Client: The target is a thioesterase domain-containing protein from Alphaproteobacteria: MSSSDVPEGFVAQNLIDPFEKLVGPIFERDEDGQRVTAFRVDERHLGADGTHIHEGQMMAFADASLGCTAYWDNDHTPCVTLSVQASFLAFPKLGDLVECRARFTRKTRSVLFVEAHFTVAGEPVMTASSLWKVLGAK

The starting nanobody, numbered sequentially along its chain, is: QVKLEESGGGLVQAGGSLRLSCAASGRTSSIYESGWFRQTPGKERELVAAINWGNGFAHYADSVKGRFTISRDNAKSTVYLQMNSLKPEDTAVYYCAAAKDGRYVDYWGPGTQVTVSS

A model of the two together, with the target as the first chain:
């Protein structure tokens, strides 16, 4: 089971930046109008015990996934991360498919507020909240 | 809107070279980064190379480092991929891609076939 195998119902995101090689691939699907993003935990993502995910991978995935909502679901408007806060509830392990469901809690002209829940097989593993600066806004 | 159009694909012998071009038209000032993806039948598109329009920073897939070079001509709104030392495994449809954010692809070209015969 390779991390590059696309899970049923998903497509791979086409990320252009070089960081994707370290943390992706990232998958996505539509769930009744809501974007669901995902990645599969593989050996590159593990912490020191060789079994459980490194927290840094979860943070990188959070930035990518909430950022995906901030950009794509805000009319493809360029933006940058101002902050990401996460609460770790459980730690995914090798082979797990981590899913993220994000939503706006508020949009303003210059700052976007996005929150998300992260699950493995429907069980909560992390929550996150984030702020995004809209580029070019005055 | 931005439109992307590739050219320069074709059939080449292993060890040979090709140069792909991608001309952008429309609101090209909104493009932050451009690049090339490739796809073989039954597989996902994979990033080959990308370049930042502002400073020219380029990055490459490991499989093409040292063989392919991406470059840009800001005046012509055109990105080039010089492909040297081609191998049969480089056979694919090559797609030009452009991003407004430098991360997510917003625009795709229709693709150009590159076939490397052994």
């Amino acid at each position: 089971m390779s991390s590059s195998d696309v899970p049923e119902g998903f497509v791979a995101q086409n990320l252009i930046d070089p960081f994707e090689k370290l943390v992706g691939p990232i998958f996505e699907r539509d769930e009744d109008g809501q974007r669901v993003t995902a990645f599969r935990v593989d050996e590159r993502h593990l912490g020191a015990d060789g079994t459980h995910i490194h927290e840094g991978q979860m943070m990188a995935f959070a930035d990518a996934s909430l950022g995906c909502t901030a950009y794509w679901d805000n009319d493809h408007t360029p933006c940058v991360t101002l902050s990401v806060q996460a609460s770790f509830l459980a730690f995914p392990k090798l082979g797990d498919l981590v899913e993220c469901r994000a939503r706006f809690t508020r949009k303003t002209r210059s700052v976007l507020f996005v929150e998300a829940h992260f699950t493995v097989a429907g069980e909560p593993v992390m929550t996150a909240s984030s702020l995004w600066k809209v580029l070019g806004a005055k | 809107q931005v439109k992307l159009e590739e050219s320069g694909g074709g059939l080449v012998q292993a060890g040979g070279s090709l140069r792909l071009s991608c001309a952008a038209s429309g609101r090209t000032s909104s493009i932050y980064e451009s690049g090339w993806f490739r796809q073989t039948p039954g597989k996902e598109r994979e990033l080959v190379a990308a370049i930042n329009w502002g400073n020219g920073f380029a990055h490459y897939a490991d499989s093409v480092k040292g063989r392919f070079t991406i470059s840009r001509d800001n005046a012509k709104s055109t990105v080039y991929l010089q492909m040297n030392s081609l191998k049969p495994e480089d056979t694919a449809v090559y797609y030009c891609a452009a991003a407004k954010d430098g991360r997510y692809v917003d625009y795709w070209g229709p693709g150009t076939q590159v076939t490397v015969s052994s």

Where do they meet?

Consultant: The target site combines a loop around Ile16, helical residues including Asp63, Tyr71 and Trp72, and a stretch from His76 to Cys79. The nanobody meets it with its CDR loops and framework. All structures and binding changes here are computed predictions, not measurements.

Client: The first step edits the nanobody's Glu33 to Leu, Ala50 to Val and Ala99 to Asp. What happens?

Consultant: The trio is predicted to destabilize the complex severely. Glu33 in CDR1 and Ala50 in CDR2 rest against target Ile16, which Ala99 in CDR3 grazes. The variant has no reliable placement. Crowding or charge beside that hydrophobic residue could be responsible. The start remains the working design.

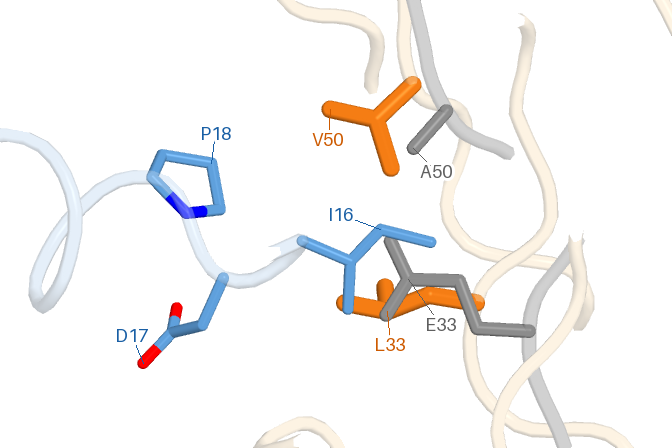
Ala50 to Val and Glu33 to Leu near target Ile16, with old side chains gray, new ones orange and target residues blue. Dashes in these pictures mark polar contacts in a single prediction; the text counts only contacts that most of the models share.

Client: What about Gly54 to Tyr, Ala99 to Ser and Asp101 to Leu?

Consultant: These are predicted to boost binding, and all enter the working design. In CDR3, Asp101 touches target Tyr71, while Leu101 also reaches Pro78, plausibly suiting those rings better than a charge does. Position 99 still grazes target Ile16, and 54 in CDR2 makes no lasting contact either way. No edit can be credited individually.

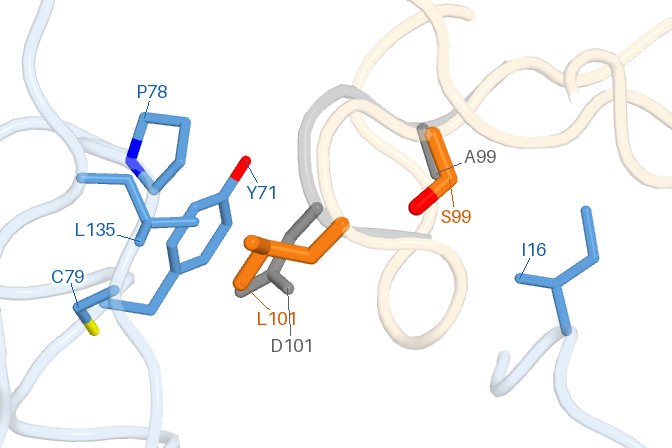
Asp101 to Leu and Ala99 to Ser, with target Ile16, Tyr71 and Pro78.

Client: And Arg103 to Leu?

Consultant: It is predicted to diminish binding sharply, so Arg103 stays. This CDR3 residue forms salt bridges with target Asp17 and Asp63, touches Ala64 and hydrogen-bonds backbone to backbone with Ile16. Leucine cannot pair with those acids, which may explain why no clear binding mode emerges.

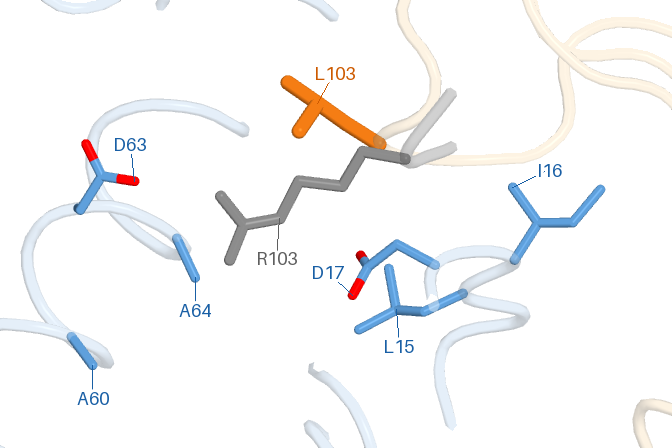
Arg103 to Leu, with target Ile16, Asp17 and Asp63.

Client: How do Ala97 to Val and Tyr104 to Val fare?

Consultant: The pair is predicted to destabilize the complex greatly and is dropped. Both lie in CDR3. Ala97 has no regular target contact, but Tyr104 nestles against target Leu15, Cys68, Tyr71 and Trp72 and hydrogen-bonds to the backbone of Ala64 and Cys68. Valine probably cannot fill that space, and the variant's position is uncertain.

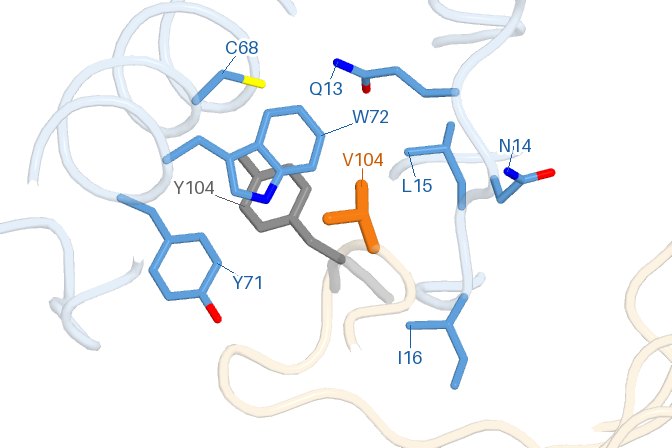
Tyr104 to Val, with target Leu15, Cys68, Tyr71 and Trp72.

Client: Suppose we edit Phe57 to Arg and Leu101 to Ser?

Consultant: Together they are predicted to diminish binding heavily, so neither is kept. Phe57 in CDR2 only brushes target Pro18, while Leu101 lies against Tyr71 and Pro78. Serine offers those rings little surface, but without a dependable complex, either edit could be responsible.

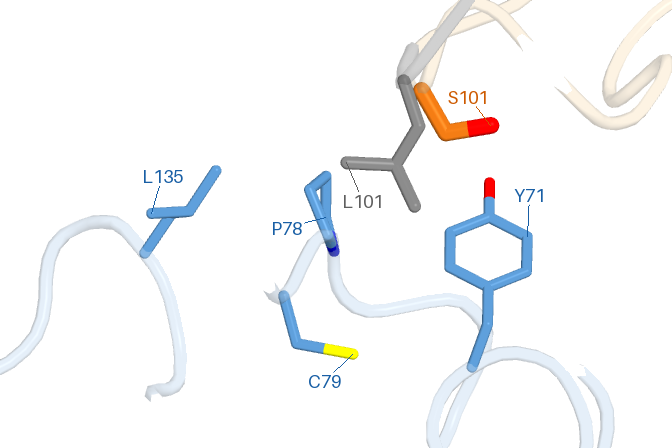
Leu101 to Ser, with target Tyr71 and Pro78.

Client: What about Leu101 to Ile with Tyr104 to Pro?

Consultant: This is predicted to destabilize the complex badly, and the working design stands. No convincing arrangement appears. Isoleucine keeps position 101 hydrophobic, whereas proline removes the ring that meets target Tyr71 and Trp72 and may distort CDR3, making it the likelier cause.

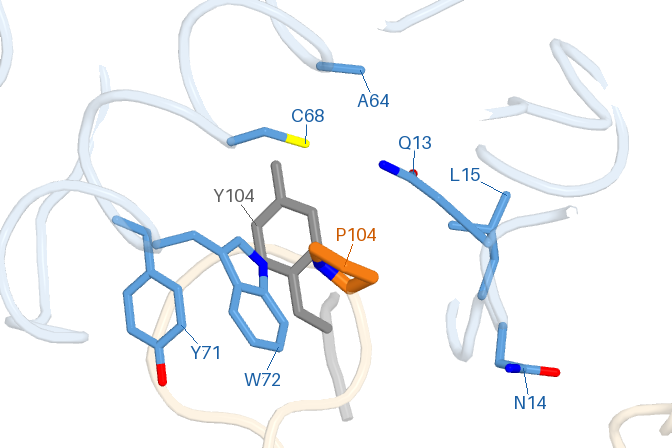
Tyr104 to Pro, with target Cys68, Tyr71 and Trp72.

Client: And His59 to Met?

Consultant: That alone is predicted to diminish binding drastically, so His59 stays. From CDR2, it hydrogen-bonds to the backbone of target Ile16 and touches Asp17 and Pro18. Methionine's side chain cannot donate such a bond, which may be why the variant finds no clear footing.

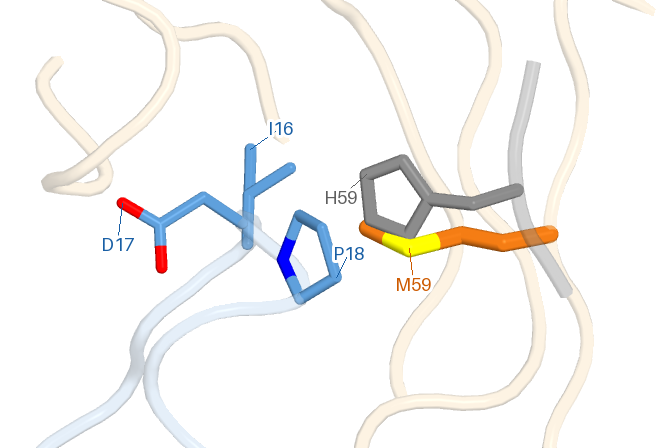
His59 to Met, with target Ile16, Asp17 and Pro18.

Client: How about Gly35 to Arg, Phe57 to Trp and Val105 to Leu?

Consultant: The set is predicted to destabilize the complex strongly and is discarded. The original contacts are light: Gly35 in CDR1 with target Ile16, Phe57 with Pro18, and Val105 in CDR3 with Asn14 and Ile16. Every replacement is larger, so crowding is possible, though no trustworthy structure confirms it.

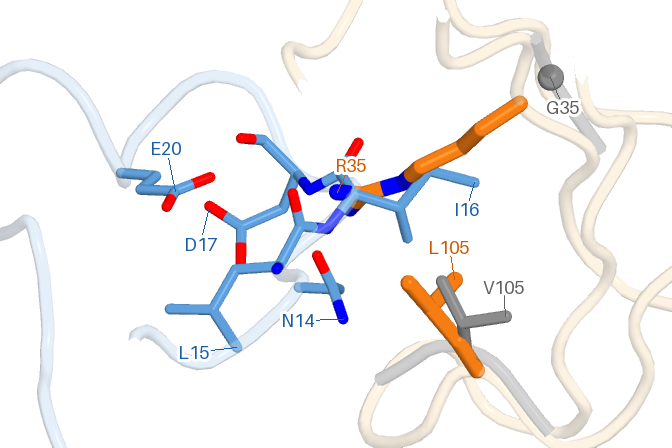
Gly35 to Arg and Val105 to Leu, with target Asn14 and Ile16.

Client: What does Tyr104 to Val do by itself?

Consultant: It is predicted to diminish binding steeply, again leaving the placement unresolved. This edit therefore suffices without the change at 97. Valine is hydrophobic but lacks tyrosine's reach and hydroxyl, both apparently useful against the target helix. Tyr104 stays.

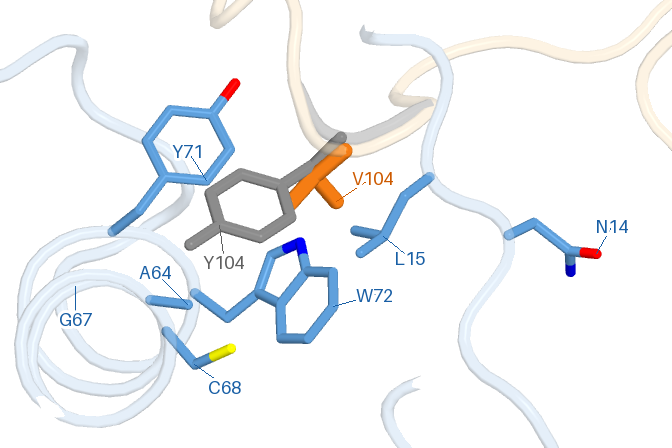
Tyr104 to Val, with target Ala64, Cys68, Tyr71 and Trp72.

Client: And Ser34 to Glu, Tyr104 to Ile and Val105 to Ala?

Consultant: These are predicted to destabilize the complex severely, and none is retained. Ser34 in CDR1 and Val105 only skim the target's Ile16 loop. The new contacts cannot be established, but isoleucine at 104 plausibly shares valine's shortcomings.

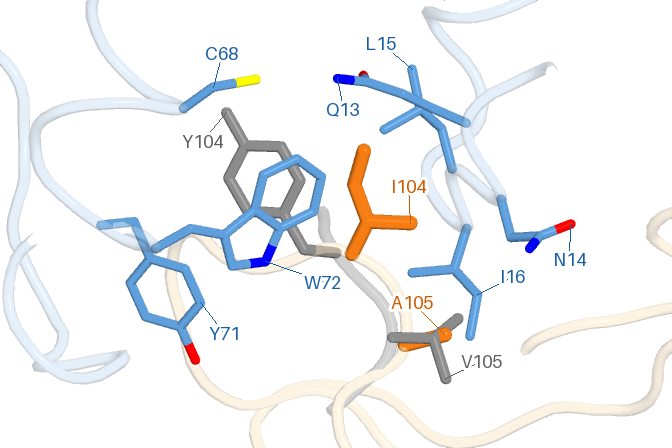
Tyr104 to Ile and Val105 to Ala, with target Asn14, Tyr71 and Trp72.

Client: What happens with Arg103 to Ser?

Consultant: The edit is predicted to diminish binding greatly and is set aside, with no credible fit found. Serine is polar, but short and uncharged, so polarity alone seems unable to replace the salt bridges to target Asp17 and Asp63.

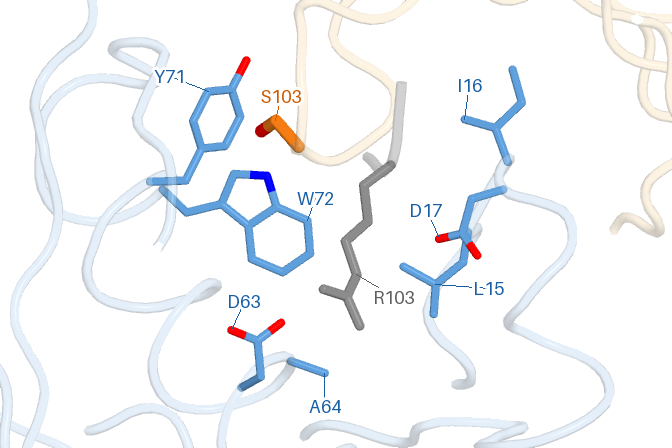
Arg103 to Ser, with target Asp17 and Asp63.

Client: And Tyr32 to Leu?

Consultant: It is predicted to stabilize the complex and joins the working design. Neither residue at this CDR1 position consistently touches the target. Elsewhere, framework Glu44 gains contact with target Val6 and Ala12, while the nanobody's Lys100 stops packing against His76. The effect may be indirect, since these contacts don't clearly explain it.

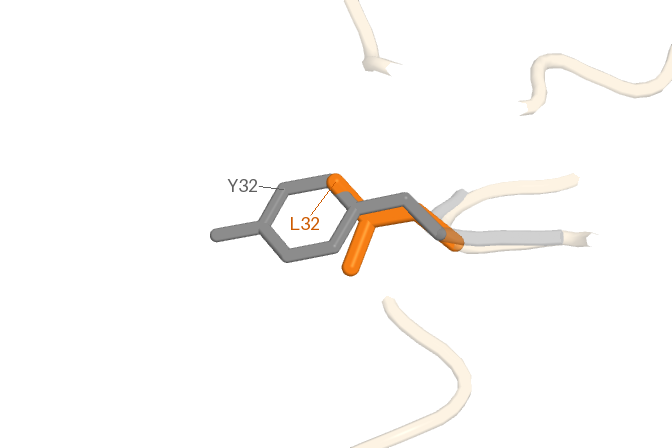
Tyr32 to Leu, with no target residue near enough to show.

Client: What about Phe57 to Arg, Ser99 to Ala and Leu101 to Ser?

Consultant: The combination is predicted to destabilize the complex sharply and is not adopted. It repeats an earlier pair, now with Leu32 present and alanine restored at 99, near target Ile16. The structure is again undetermined, and leucine's lost packing against target Tyr71 and Pro78 remains one possible reason.

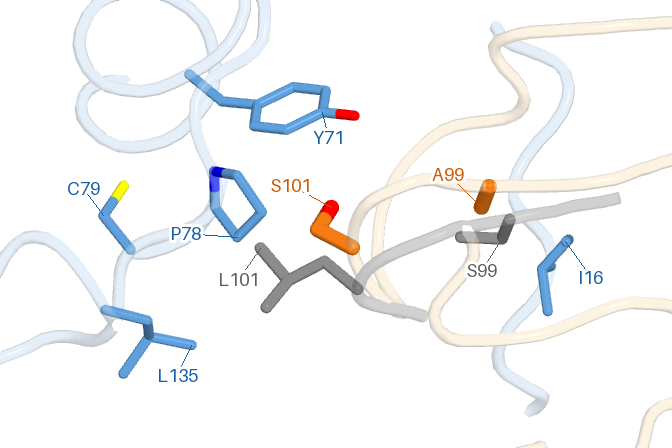
Leu101 to Ser and Ser99 to Ala, with target Ile16, Tyr71 and Pro78.

Client: How does Arg103 to Val fare?

Consultant: Valine is predicted to diminish binding drastically, so arginine remains. Like leucine and serine, it gives no well-defined complex. All three retain the backbone groups that could bond to target Ile16, which points to the long, positive side chain as the missing feature.

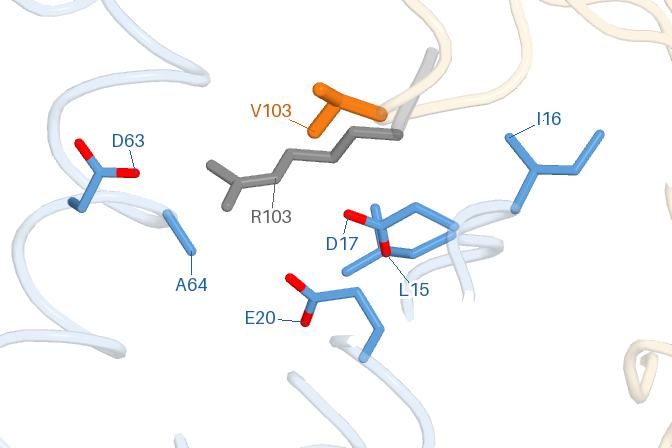
Arg103 to Val, with target Ile16, Asp17 and Asp63.

Client: And Glu33 to Ile with Leu101 to Trp?

Consultant: The two are predicted to boost binding, and both are kept. Ile33 maintains the contact with target Ile16, now through a hydrophobic side chain. Trp101 keeps target Tyr71 and Pro78, adds Gly67, Cys79 and Trp132, and hydrogen-bonds to Cys79's backbone. Meanwhile, Arg103 loses its packing on target Ala64, and Tyr104 and Asp106 lose hydrogen bonds to target Cys68 and His76, respectively. Tryptophan's broad ring and NH plausibly outweigh those losses, though its contribution isn't isolated.

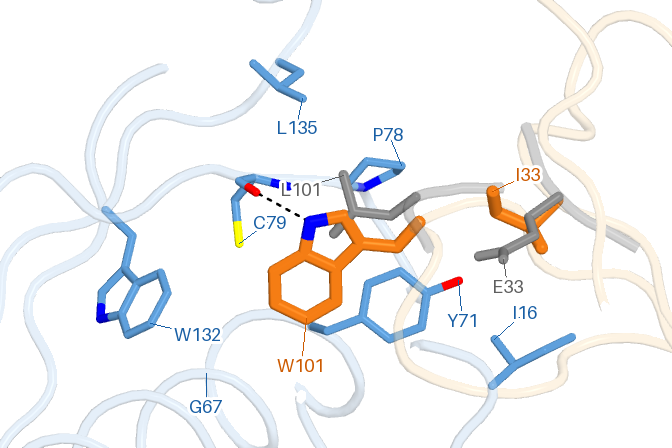
Leu101 to Trp and Glu33 to Ile, with target Ile16, Tyr71, Cys79 and Trp132.

Client: Which design is best overall?

Consultant: This working design, which carries Leu32, Ile33, Tyr54, Ser99 and Trp101. It has a confidently modelled interface and is predicted to bind far better than the start: QVKLEESGGGLVQAGGSLRLSCAASGRTSSILISGWFRQTPGKERELVAAINWYNGFAHYADSVKGRFTISRDNAKSTVYLQMNSLKPEDTAVYYCAASKWGRYVDYWGPGTQVTVSS

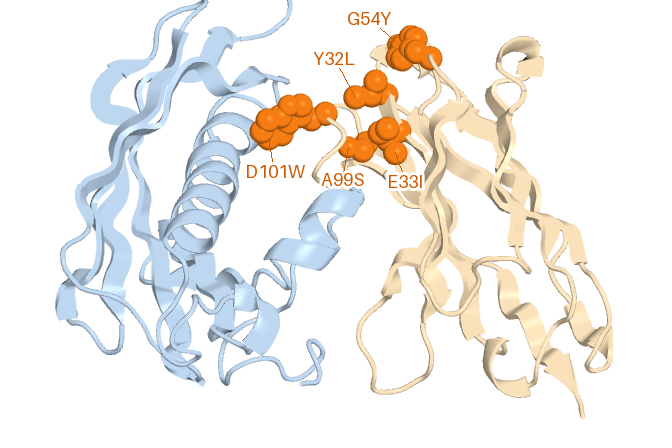
The final complex, with the target pale blue, the nanobody pale orange and the changed side chains as orange spheres.

Client: So what does this target want?

Consultant: The predictions favor three nanobody residues, each supported by single edits: a long, positive Arg103 facing target Asp63, an aromatic, hydrogen-bonding Tyr104 against the helix, and His59 bonding to the backbone of target Ile16. With less certainty, they favor a large hydrophobic side chain at 101, particularly tryptophan, and nonpolar packing around target Ile16 from Ile33, Phe37, Leu47, Ala50 and Val105. Leu32 appears to help indirectly.

They disfavor uncharged replacements at 103, aliphatic ones at 104 and methionine at 59. Serine at 101 and extra bulk or charge at 34, 35, 50, 57 or 99 also warrant caution, though that evidence comes only from combined edits.